Nanobody substitutions against a fungal peptidylprolyl isomerase

The starting design is a nanobody (VHH) that meets its target, a fungal peptidylprolyl isomerase, mainly through its CDR3 loop.

Target sequence: MGVTKQILKPGNGVDSPKKGDEVAMHYTGWLYNPNQPENKGDKFDSSHDRGQPLRSAIGMGRLIRGWDEGVPQMTVGEEALLTITGDYAYGERGFPGLIPPNATLLFHVQLVAINGKTA

Starting nanobody: QVQLQESGGGLVQPGGSLRLSCAASGFTLSSYWMSWVRQAPGEGREWVSTIRYGSDSTYYADSVEGRFTIARDNVKNTLYLLMDSLKSDDTAVYYCARLKGGDPLHRDYYWGQGTQVTVSS

The two are predicted to dock like this:
């Protein structure tokens, strides 16, 4: 329920985003599918396909809830796996054409920078 | 500064066709998910169609699939909605929309001013 985080590569252990900080994040997102290897269903998006990180203020309701709550638990340089339930993602509406209603999502995330400062 | 300007709406008879345009400035349109959303009088906004950044992948609401085509012209930085076989239920203000972050993770959109499509006998 909600968002869970599994650290894949530790960050610097000291610099975590605070509410309102601008984060730069690389990520790949899949629909969660336990019948597929690593629970990775269809890939729906990746910052790597755009050639630059996602940038946003964190903790301000600008992103899906699972990111707003999961990313502040990271430190700069950290790579993590976030599993985000539908109610913390796109809910009953989904994202038409891309994310079905109530879908659980799996994200590989990397916190690249906070307010422009890298690890 | 991000700006979206819709045009091409009008009065059309059932079965007719229209092409809507959305001129974009302040950003490269092909780098973003772009959508058409419509709002009929007294109703909430209804998603119509989306085109994925950088590709030809397109998505449509069931109510318009097979009749509407979303497209973009990267040279003119313009999004289009080609509407065929129009019905009275298609009467609405049509908005061009861009996700503010350019990704599906952001909740907020930039909106144009809208263009009115009226389908009546």
């Amino acid at each position: 329920m909600g968002v869970t985080k599994q650290i894949l590569k530790p960050g610097n252990g000291v610099d975590s985003p605070k509410k309102g900080d601008e984060v730069a994040m690389h990520y790949t997102g899949w629909l969660y599918n336990p019948n597929q290897p690593e629970n990775k269903g269809d890939k729906f998006d990746s910052s790597h396909d755009r050639g630059q990180p996602l940038r946003s203020a964190i903790g301000m309701g600008r992103l899906i809830r699972g990111w707003d709550e999961g990313v502040p638990q990271m430190t700069v340089g950290e790579e993590a796996l976030l599993t985000i339930t539908g109610d913390y993602a796109y809910g009953e509406r989904g994202f038409p054409g891309l994310i079905p209603p109530n879908a659980t999502l799996l994200f590989h995330v990397q916190l690249v920078a906070i307010n422009g400062k890298t690890a | 500064q991000v700006q979206l300007q819709e045009s091409g709406g009008g009065l059309v008879q059932p079965g007719g066709s229209l092409r809507l345009s959305c001129a974009a400035s302040g950003f490269t349109l092909s780098s973003y998910w772009m959508s058409w959303v419509r709002q009929a009088p007294g109703e909430g906004r209804e998603w119509v169609s989306t085109i994925r950044y950088g590709s030809d992948s397109t998505y449509y609401a069931d109510s318009v699939e097979g009749r509407f085509t979303i497209a973009r012209d990267n040279v003119k930085n313009t999004l289009y909605l080609l509407m065929d076989s129009l019905k009275s239920d298609d009467t609405a203000v049509y908005y061009c929309a861009r996700l503010k972050g350019g990704d599906p993770l952001h909740r907020d959109y930039y909106w144009g001013q809208g263009t009115q499509v009226t389908v009546s006998s």

Numbering runs sequentially along each chain and follows no antibody scheme. The binder's Leu105 sits in a hydrophobic pocket, while its CDR3 neighbours reach the surrounding strands and loops. Binder residues Trp33, Trp47, Tyr59 and Leu99 lie against the target loop spanning Phe95 to Leu98. Every structure here, like every gain, loss or tie, is a computed estimate rather than a measurement.

Each round alters the current lead, the best nanobody so far. Substituted residues always belong to the binder, and the partners they contact belong to the target.

Problem 1. His106 in CDR3 hydrogen-bonds to Ser56 and rests against Leu54 and Leu63. How would you describe the predicted impact of His106→Leu on binding?

Solution. Negative, most likely. No reliable pose emerges. Leucine cannot form the side-chain hydrogen bond, which may explain the loss.

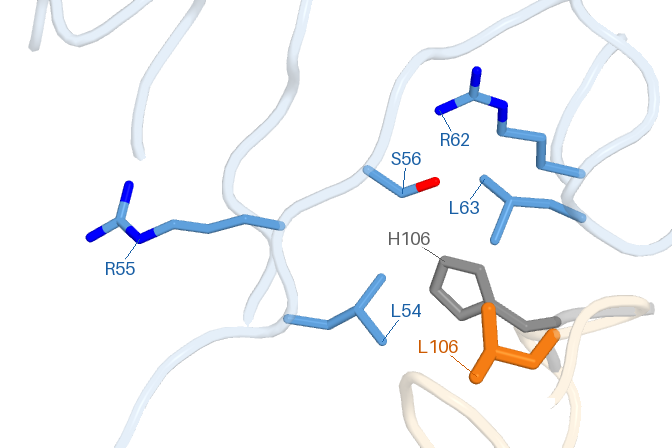
His106→Leu near target Leu54, Ser56 and Leu63, with the old side chain gray, the new one orange and target residues blue. Only one of the repeated predictions is pictured each time, with dashes for its possible hydrogen bonds; the discussion ignores those that don't recur across predictions.

Problem 2. Tyr109 in CDR3 only grazes Phe95. Quick sanity check on Tyr109→Val: predicted gain, loss, or wash?

Solution. Loss. The variant cannot be placed with confidence. So faint a contact hardly explains this; perhaps tyrosine supports the shape of CDR3.

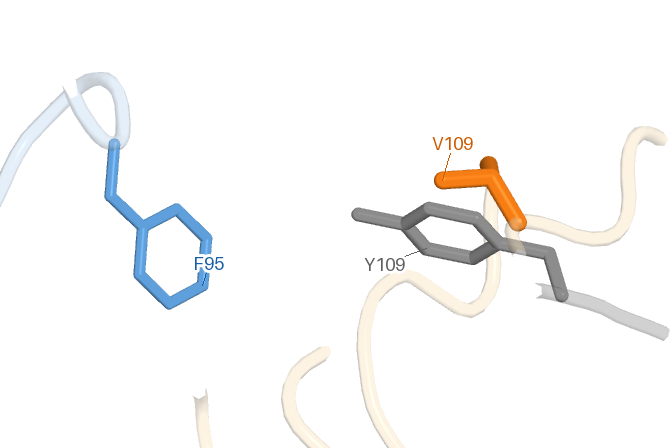
Tyr109→Val beside target Phe95.

Problem 3. Tyr53 in CDR2 hydrogen-bonds to Asp45 and leans on Arg50, while His106 meets Leu54, Ser56 and Leu63. Which direction does modelled affinity move with Tyr53→Trp plus His106→Gly?

Solution. Downward, with no dependable pose. Both substitutions remove a group that hydrogen-bonds to the target, so either could be responsible.

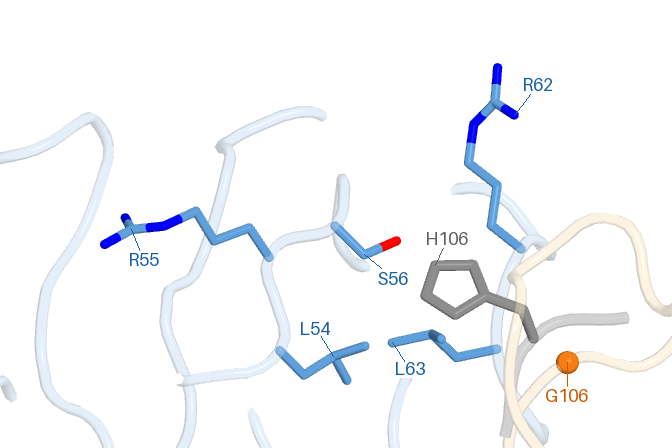
His106→Gly near target Leu54, Ser56 and Leu63.

Problem 4. Ser31 in CDR1 has no lasting contact. Pro104 in CDR3 touches Asp45, Phe95 and Leu98, and its backbone hydrogen-bonds to Tyr90. What impact on binding is expected from Ser31→Asp with Pro104→Lys?

Solution. Negative, most likely, and the pose is uncertain. A charged lysine may suit these largely nonpolar surroundings poorly, though this round does not separate the substitutions.

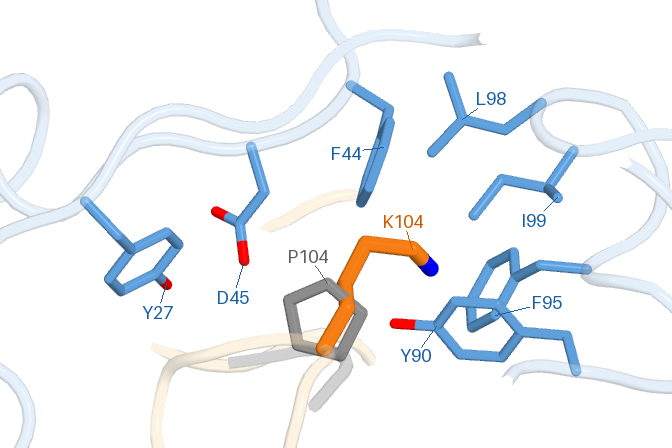
Pro104→Lys among target Asp45, Tyr90, Phe95 and Leu98.

Problem 5. Leu105 nestles among Tyr27, Leu54, Ile64, Trp67 and Phe107, sharing a backbone hydrogen bond with Ile64. Is Leu105→Asp a computed gain, loss, or wash?

Solution. Loss. No convincing pose results, probably because burying a carboxylate in a hydrophobic pocket is costly. The starting design remains the current lead.

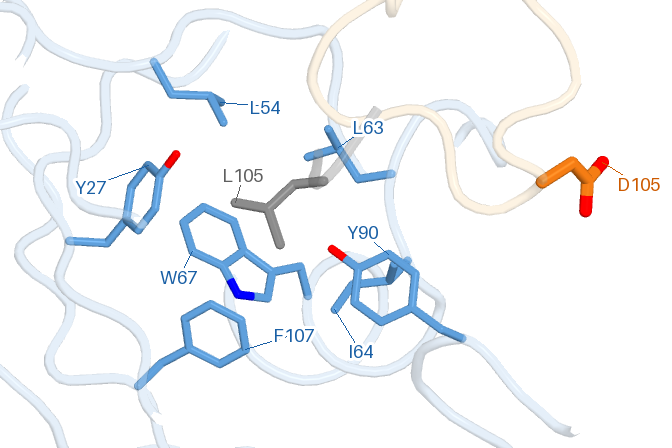
Leu105→Asp, overlaid on the earlier design's pose, among target Tyr27, Ile64, Trp67 and Phe107.

Problem 6. Pro104 lies against Asp45, Phe95 and Leu98, its backbone bonded to Tyr90. Which way does predicted affinity move with Pro104→Leu?

Solution. Upward, and this variant becomes the current lead. Leu104 keeps those partners except Leu98 and adds a backbone hydrogen bond to Asp45. Unlike proline, leucine has a backbone NH to donate, a plausible source of the gain. Elsewhere, the binder's Thr50 reaches Phe95 and its Gly102 backbone bonds to Arg50.

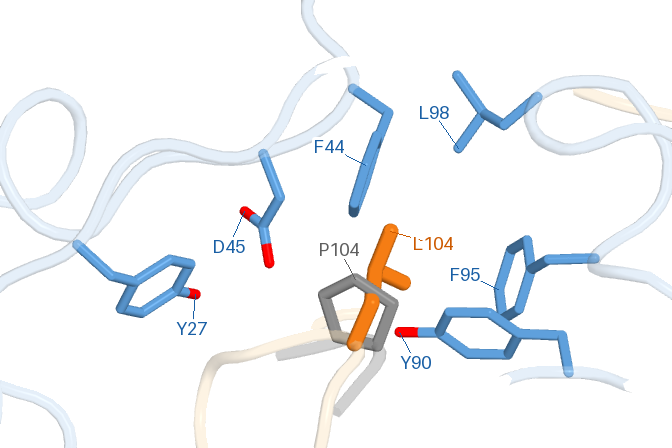
Pro104→Leu among target Asp45, Tyr90 and Phe95.

Problem 7. Thr50 in CDR2 touches Phe95. Arg107 in CDR3 lies along Arg62, Leu63 and Ile64, bonding backbone to backbone with Arg62. How would you describe the predicted impact of Thr50→Tyr with Arg107→Leu?

Solution. Positive, most likely, and both are carried forward. Tyr50 covers Phe95 and Pro96, Leu107 preserves the arginine's contacts, and the binder's Trp47 reaches Arg93. Broader aromatic packing could help, as could removing a positive charge beside Arg62, but neither substitution can be credited alone.

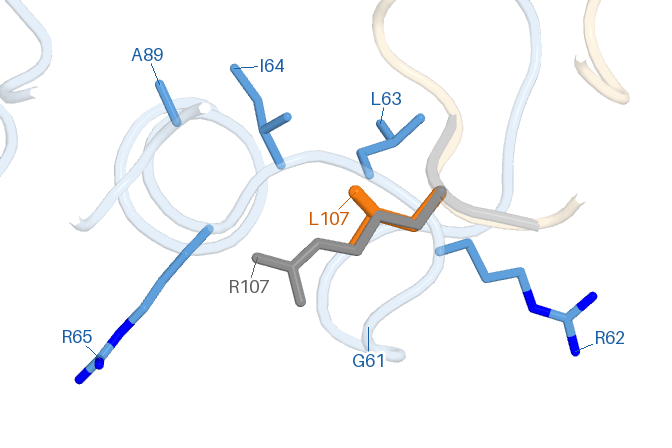
Arg107→Leu along target Arg62, Leu63 and Ile64.

Problem 8. Arg52 in CDR2 forms a salt bridge with Asp49, and Gly102 in CDR3 brushes Arg50. Quick check on Arg52→Phe with Gly102→Arg: modelled gain, loss, or wash?

Solution. Loss. Phe52 finds no consistent partner, and Arg102 only skims Arg50. The binder's Trp33 gains Phe95, Tyr59 shifts from Leu98 to Pro96, and Leu107 stops packing against Arg62. Repulsion between Arg102 and the target's Arg50 is one possible cause, though the paired change leaves this open.

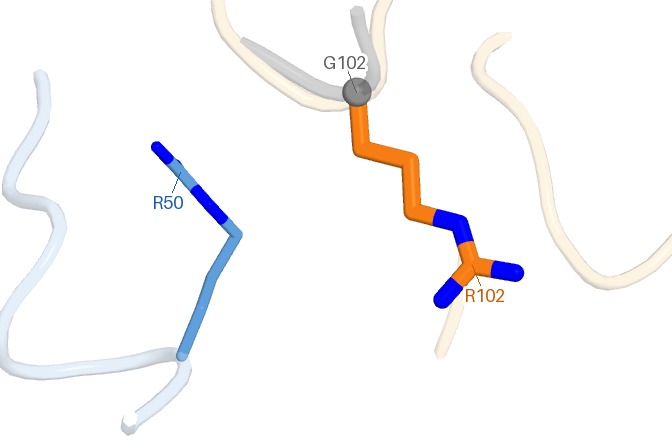
Gly102→Arg beside target Arg50.

Problem 9. Gly102 makes only glancing contact with Arg50. Which direction does computed affinity move with Gly102→Asp?

Solution. Upward, so Asp102 joins the current lead. It rests against Arg50, forms a salt bridge and a backbone hydrogen bond with it, and hydrogen-bonds to Gln52. Complementary charge appears to outweigh the packing lost between the binder's Leu99 and Phe95, and between its His106 and Leu54.

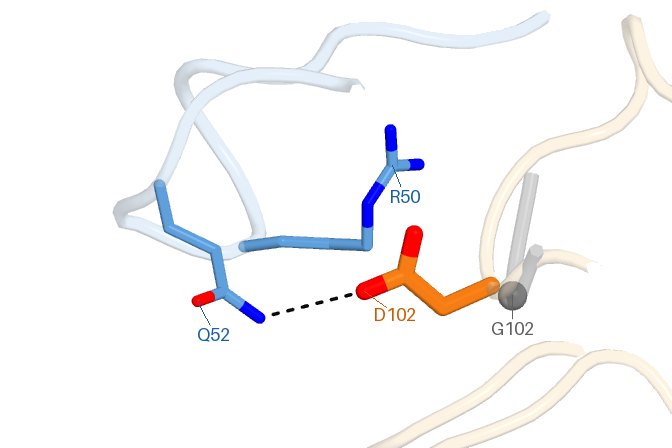
Gly102→Asp beside target Arg50 and Gln52.

Problem 10. Leu104 presses against Asp45 and Phe95, with backbone hydrogen bonds to Asp45 and Tyr90. What is the expected impact of Leu104→Thr on binding?

Solution. Strongly negative, most likely. Threonine retains those contacts and adds side-chain hydrogen bonds to Asp45 and Tyr90, while the binder's Asp102 loses Gln52 and its Ala61 loses Pro96. The added bonds may not repay the cost of stripping water from a hydroxyl and giving up nonpolar bulk.

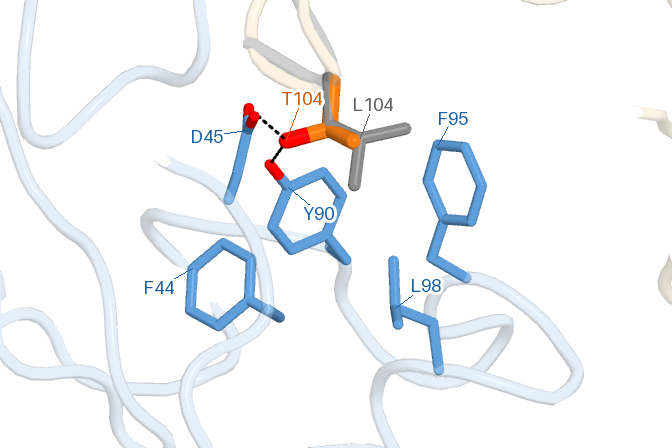
Leu104→Thr among target Asp45, Tyr90 and Phe95.

Problem 11. Leu105 occupies the pocket lined by Tyr27, Leu54, Ile64, Trp67 and Phe107. Is Leu105→Phe a predicted gain, loss, or wash?

Solution. A large loss. The ring reaches Phe44, but packing against Ile64 disappears, although their backbone bond survives. The binder's Leu104 also loses its backbone bond to Asp45, suggesting that the bulkier residue shifts the loop.

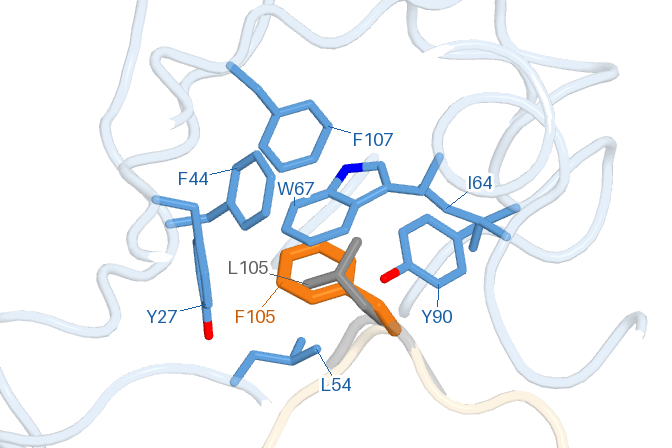
Leu105→Phe among target Tyr27, Phe44, Ile64 and Trp67.

Problem 12. Leu104 fits beside Asp45 and Phe95, its backbone bonded to Asp45 and Tyr90. Where does modelled affinity go with Leu104→Trp?

Solution. Sharply downward. The variant has no trustworthy pose, and the indole is probably too large for this space.

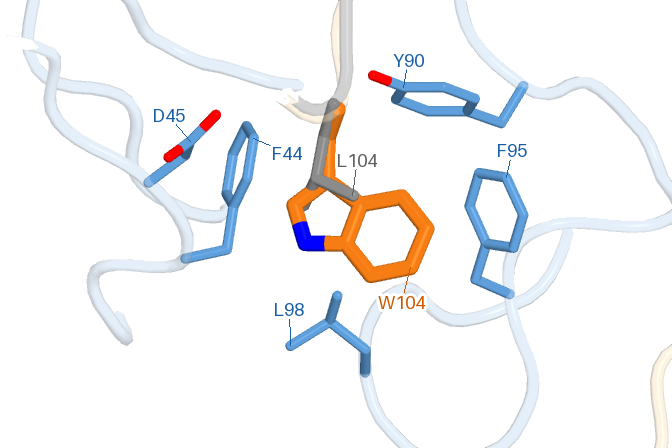
Leu104→Trp among target Asp45, Tyr90 and Phe95.

Problem 13. Tyr53 leans on Arg50 and hydrogen-bonds to Asp45 and the backbone of Ser46. How would you describe the predicted impact of Tyr53→Asp?

Solution. Very negative, most likely. Asp53 holds no stable contact, the binder's Arg52 loses its salt bridge, and packing shifts elsewhere. Aspartate seems too short to replace tyrosine and may be repelled by the target's Asp45 and Asp49.

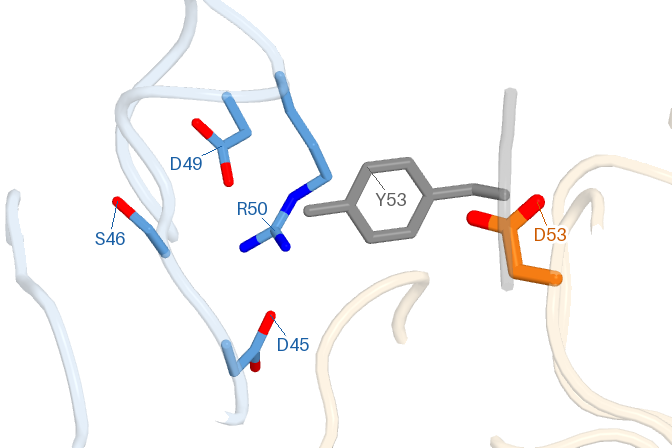
Tyr53→Asp near target Asp45, Ser46, Asp49 and Arg50.

Problem 14. Asp102 pairs with Arg50 and hydrogen-bonds to Gln52. Quick sanity check on Asp102→Glu: computed gain, loss, or wash?

Solution. Wash, so Asp102 stays. Glutamate lacks the backbone bond to Arg50 but keeps the packing, the salt bridge and the Gln52 bond. Charge seems to matter more here than exact length.

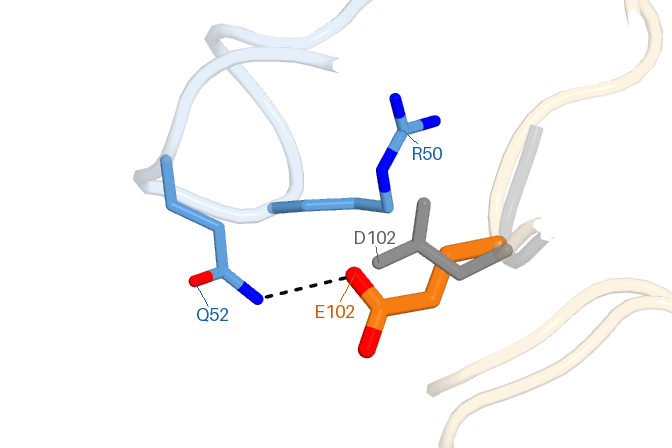
Asp102→Glu beside target Arg50 and Gln52.

Problem 15. Trp33 in CDR1 rests on Leu98. Which direction does predicted affinity move with Trp33→Val?

Solution. Nowhere much; it stays about level, and the current lead keeps Trp33. Valine just brushes Phe95. Among other shifts, the binder's Arg52 trades its Asp49 salt bridge for a hydrogen bond to the Phe44 backbone. Both the large ring and that bridge appear replaceable.

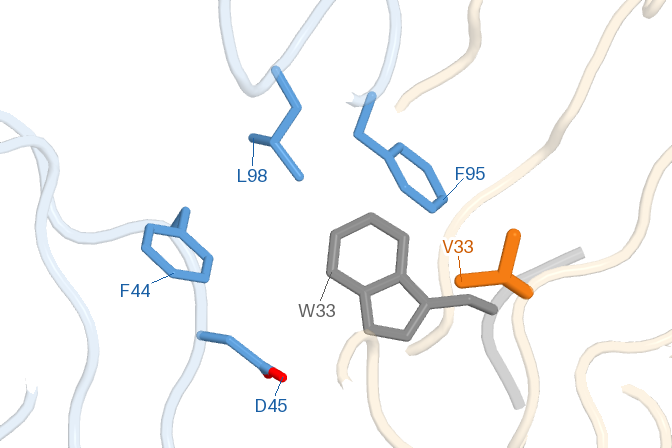
Trp33→Val near target Phe44, Phe95 and Leu98.

Problem 16. Leu107 lies along Arg62, Leu63 and Ile64, with a backbone bond to Arg62. What impact on binding is expected from Leu107→Tyr?

Solution. Strongly negative, most likely. The backbone bond remains, but packing along this stretch vanishes, and the binder's Ala61 leaves Pro96. The rigid ring presumably cannot settle where flexible leucine and arginine both can.

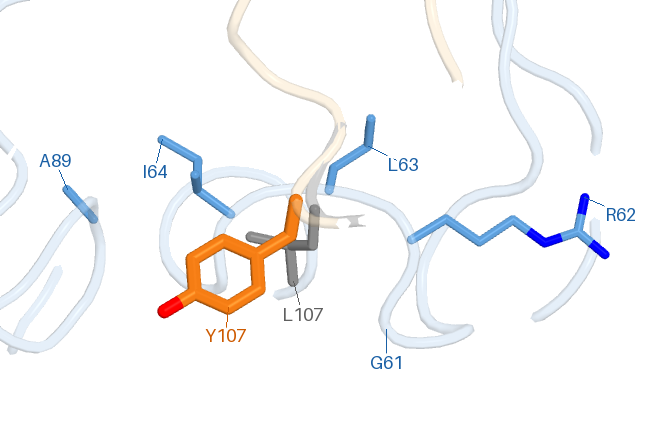
Leu107→Tyr along target Arg62, Leu63 and Ile64.

Problem 17. Tyr50 now covers Phe95, Pro96 and Leu98 and hydrogen-bonds to the backbones of Phe95 and Pro96. His106 touches Leu63. Are Tyr50→Thr and His106→Pro together a modelled gain, loss, or wash?

Solution. A large loss, without a reliable pose. Threonine lacks tyrosine's reach, and proline may distort CDR3 between residues whose backbones bond to the target. Either or both could be responsible.

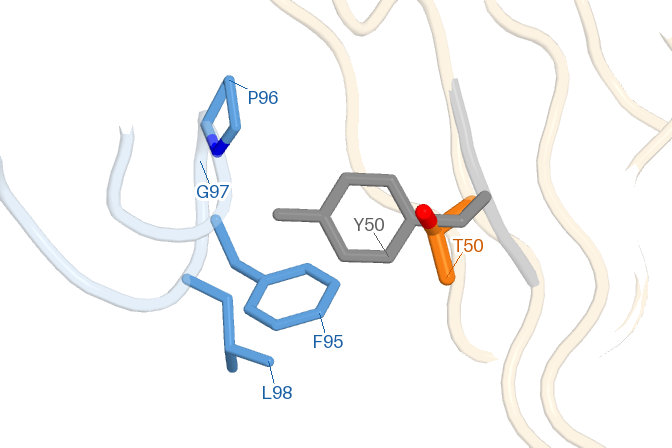
Tyr50→Thr, overlaid on the earlier design's pose, beside target Phe95, Pro96 and Leu98.

Problem 18. Asp103 in CDR3 sits against Leu54. Which way does computed affinity move with Asp103→Glu?

Solution. Steeply downward. Glutamate keeps Leu54 and reaches Tyr27, but the binder's Trp33, Ala61 and Asp102 lose Leu98, Pro96 and Gln52, respectively. The longer side chain may push charge toward the hydrophobic pocket and unsettle the wider fit.

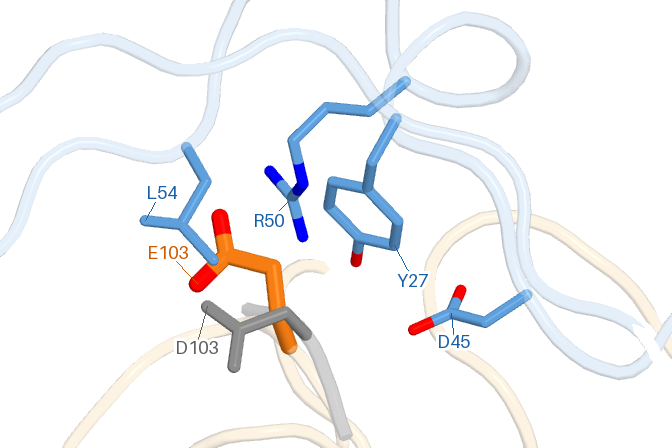
Asp103→Glu near target Tyr27 and Leu54.

Problem 19. Tyr59 in CDR2 touches Leu98, while Leu104 meets Asp45, Tyr90 and Phe95. How would you describe the predicted impact of Tyr59→Trp with Leu104→Tyr?

Solution. Very negative, most likely. Trp59 moves onto Pro96 and Gly97. Tyr104 adds packing against Phe44 and Leu98 but loses the backbone bond to Asp45. The binder's Leu99 and His106 regain contacts, while its Trp33, Trp47 and Arg52 lose theirs. Crowding at 104 would agree with round 12, although Trp59 may contribute.

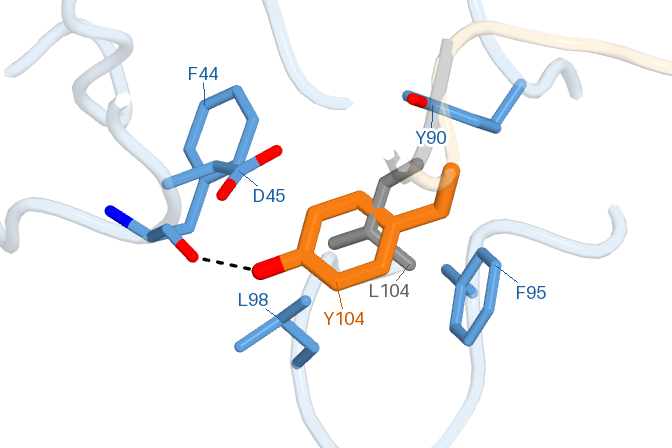
Leu104→Tyr among target Phe44, Asp45, Tyr90 and Phe95.

The best design overall is the lead from round 9, carrying Thr50→Tyr, Gly102→Asp, Pro104→Leu and Arg107→Leu. It is predicted to bind far better than the starting design, and its interface is modelled with confidence.

Final nanobody: QVQLQESGGGLVQPGGSLRLSCAASGFTLSSYWMSWVRQAPGEGREWVSYIRYGSDSTYYADSVEGRFTIARDNVKNTLYLLMDSLKSDDTAVYYCARLKGDDLLHLDYYWGQGTQVTVSS

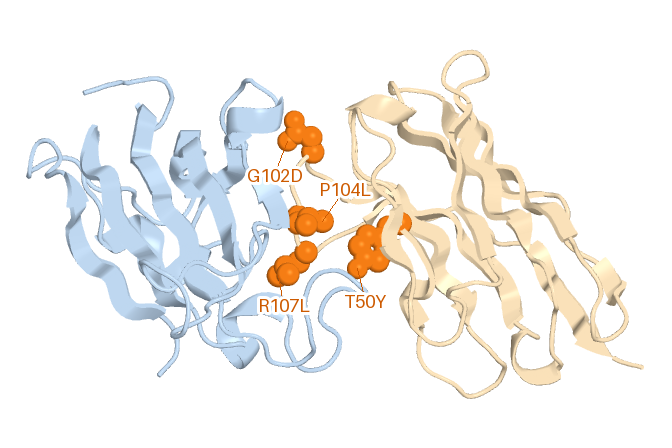
The whole final complex, with the target pale blue, the binder pale orange and side chains that differ from the start as orange spheres.

For this target, the predictions favor an interface carried by binder positions 102 to 107. Leucine suits the hydrophobic pocket at 105, where aspartate and phenylalanine both fare worse. Position 104 also favors leucine, apparently for its moderate nonpolar bulk and free backbone NH. Position 102 favors either acidic residue opposite the target's Arg50, whereas 103 prefers the shorter aspartate. Histidine is worth keeping at 106, and leucine fits at 107, though its benefit is seen only together with Tyr50.

In CDR2, the predictions favor tyrosines that both pack and hydrogen-bond, with Tyr50 on the target's Phe95 loop and Tyr53 beside its Asp45. Binder position 33 tolerates a smaller side chain, while Tyr109 is better retained despite its faint contact. The changes to avoid are aromatic rings at 104, 105 or 107, a small polar residue at 104, and negative charge at 53 or 105.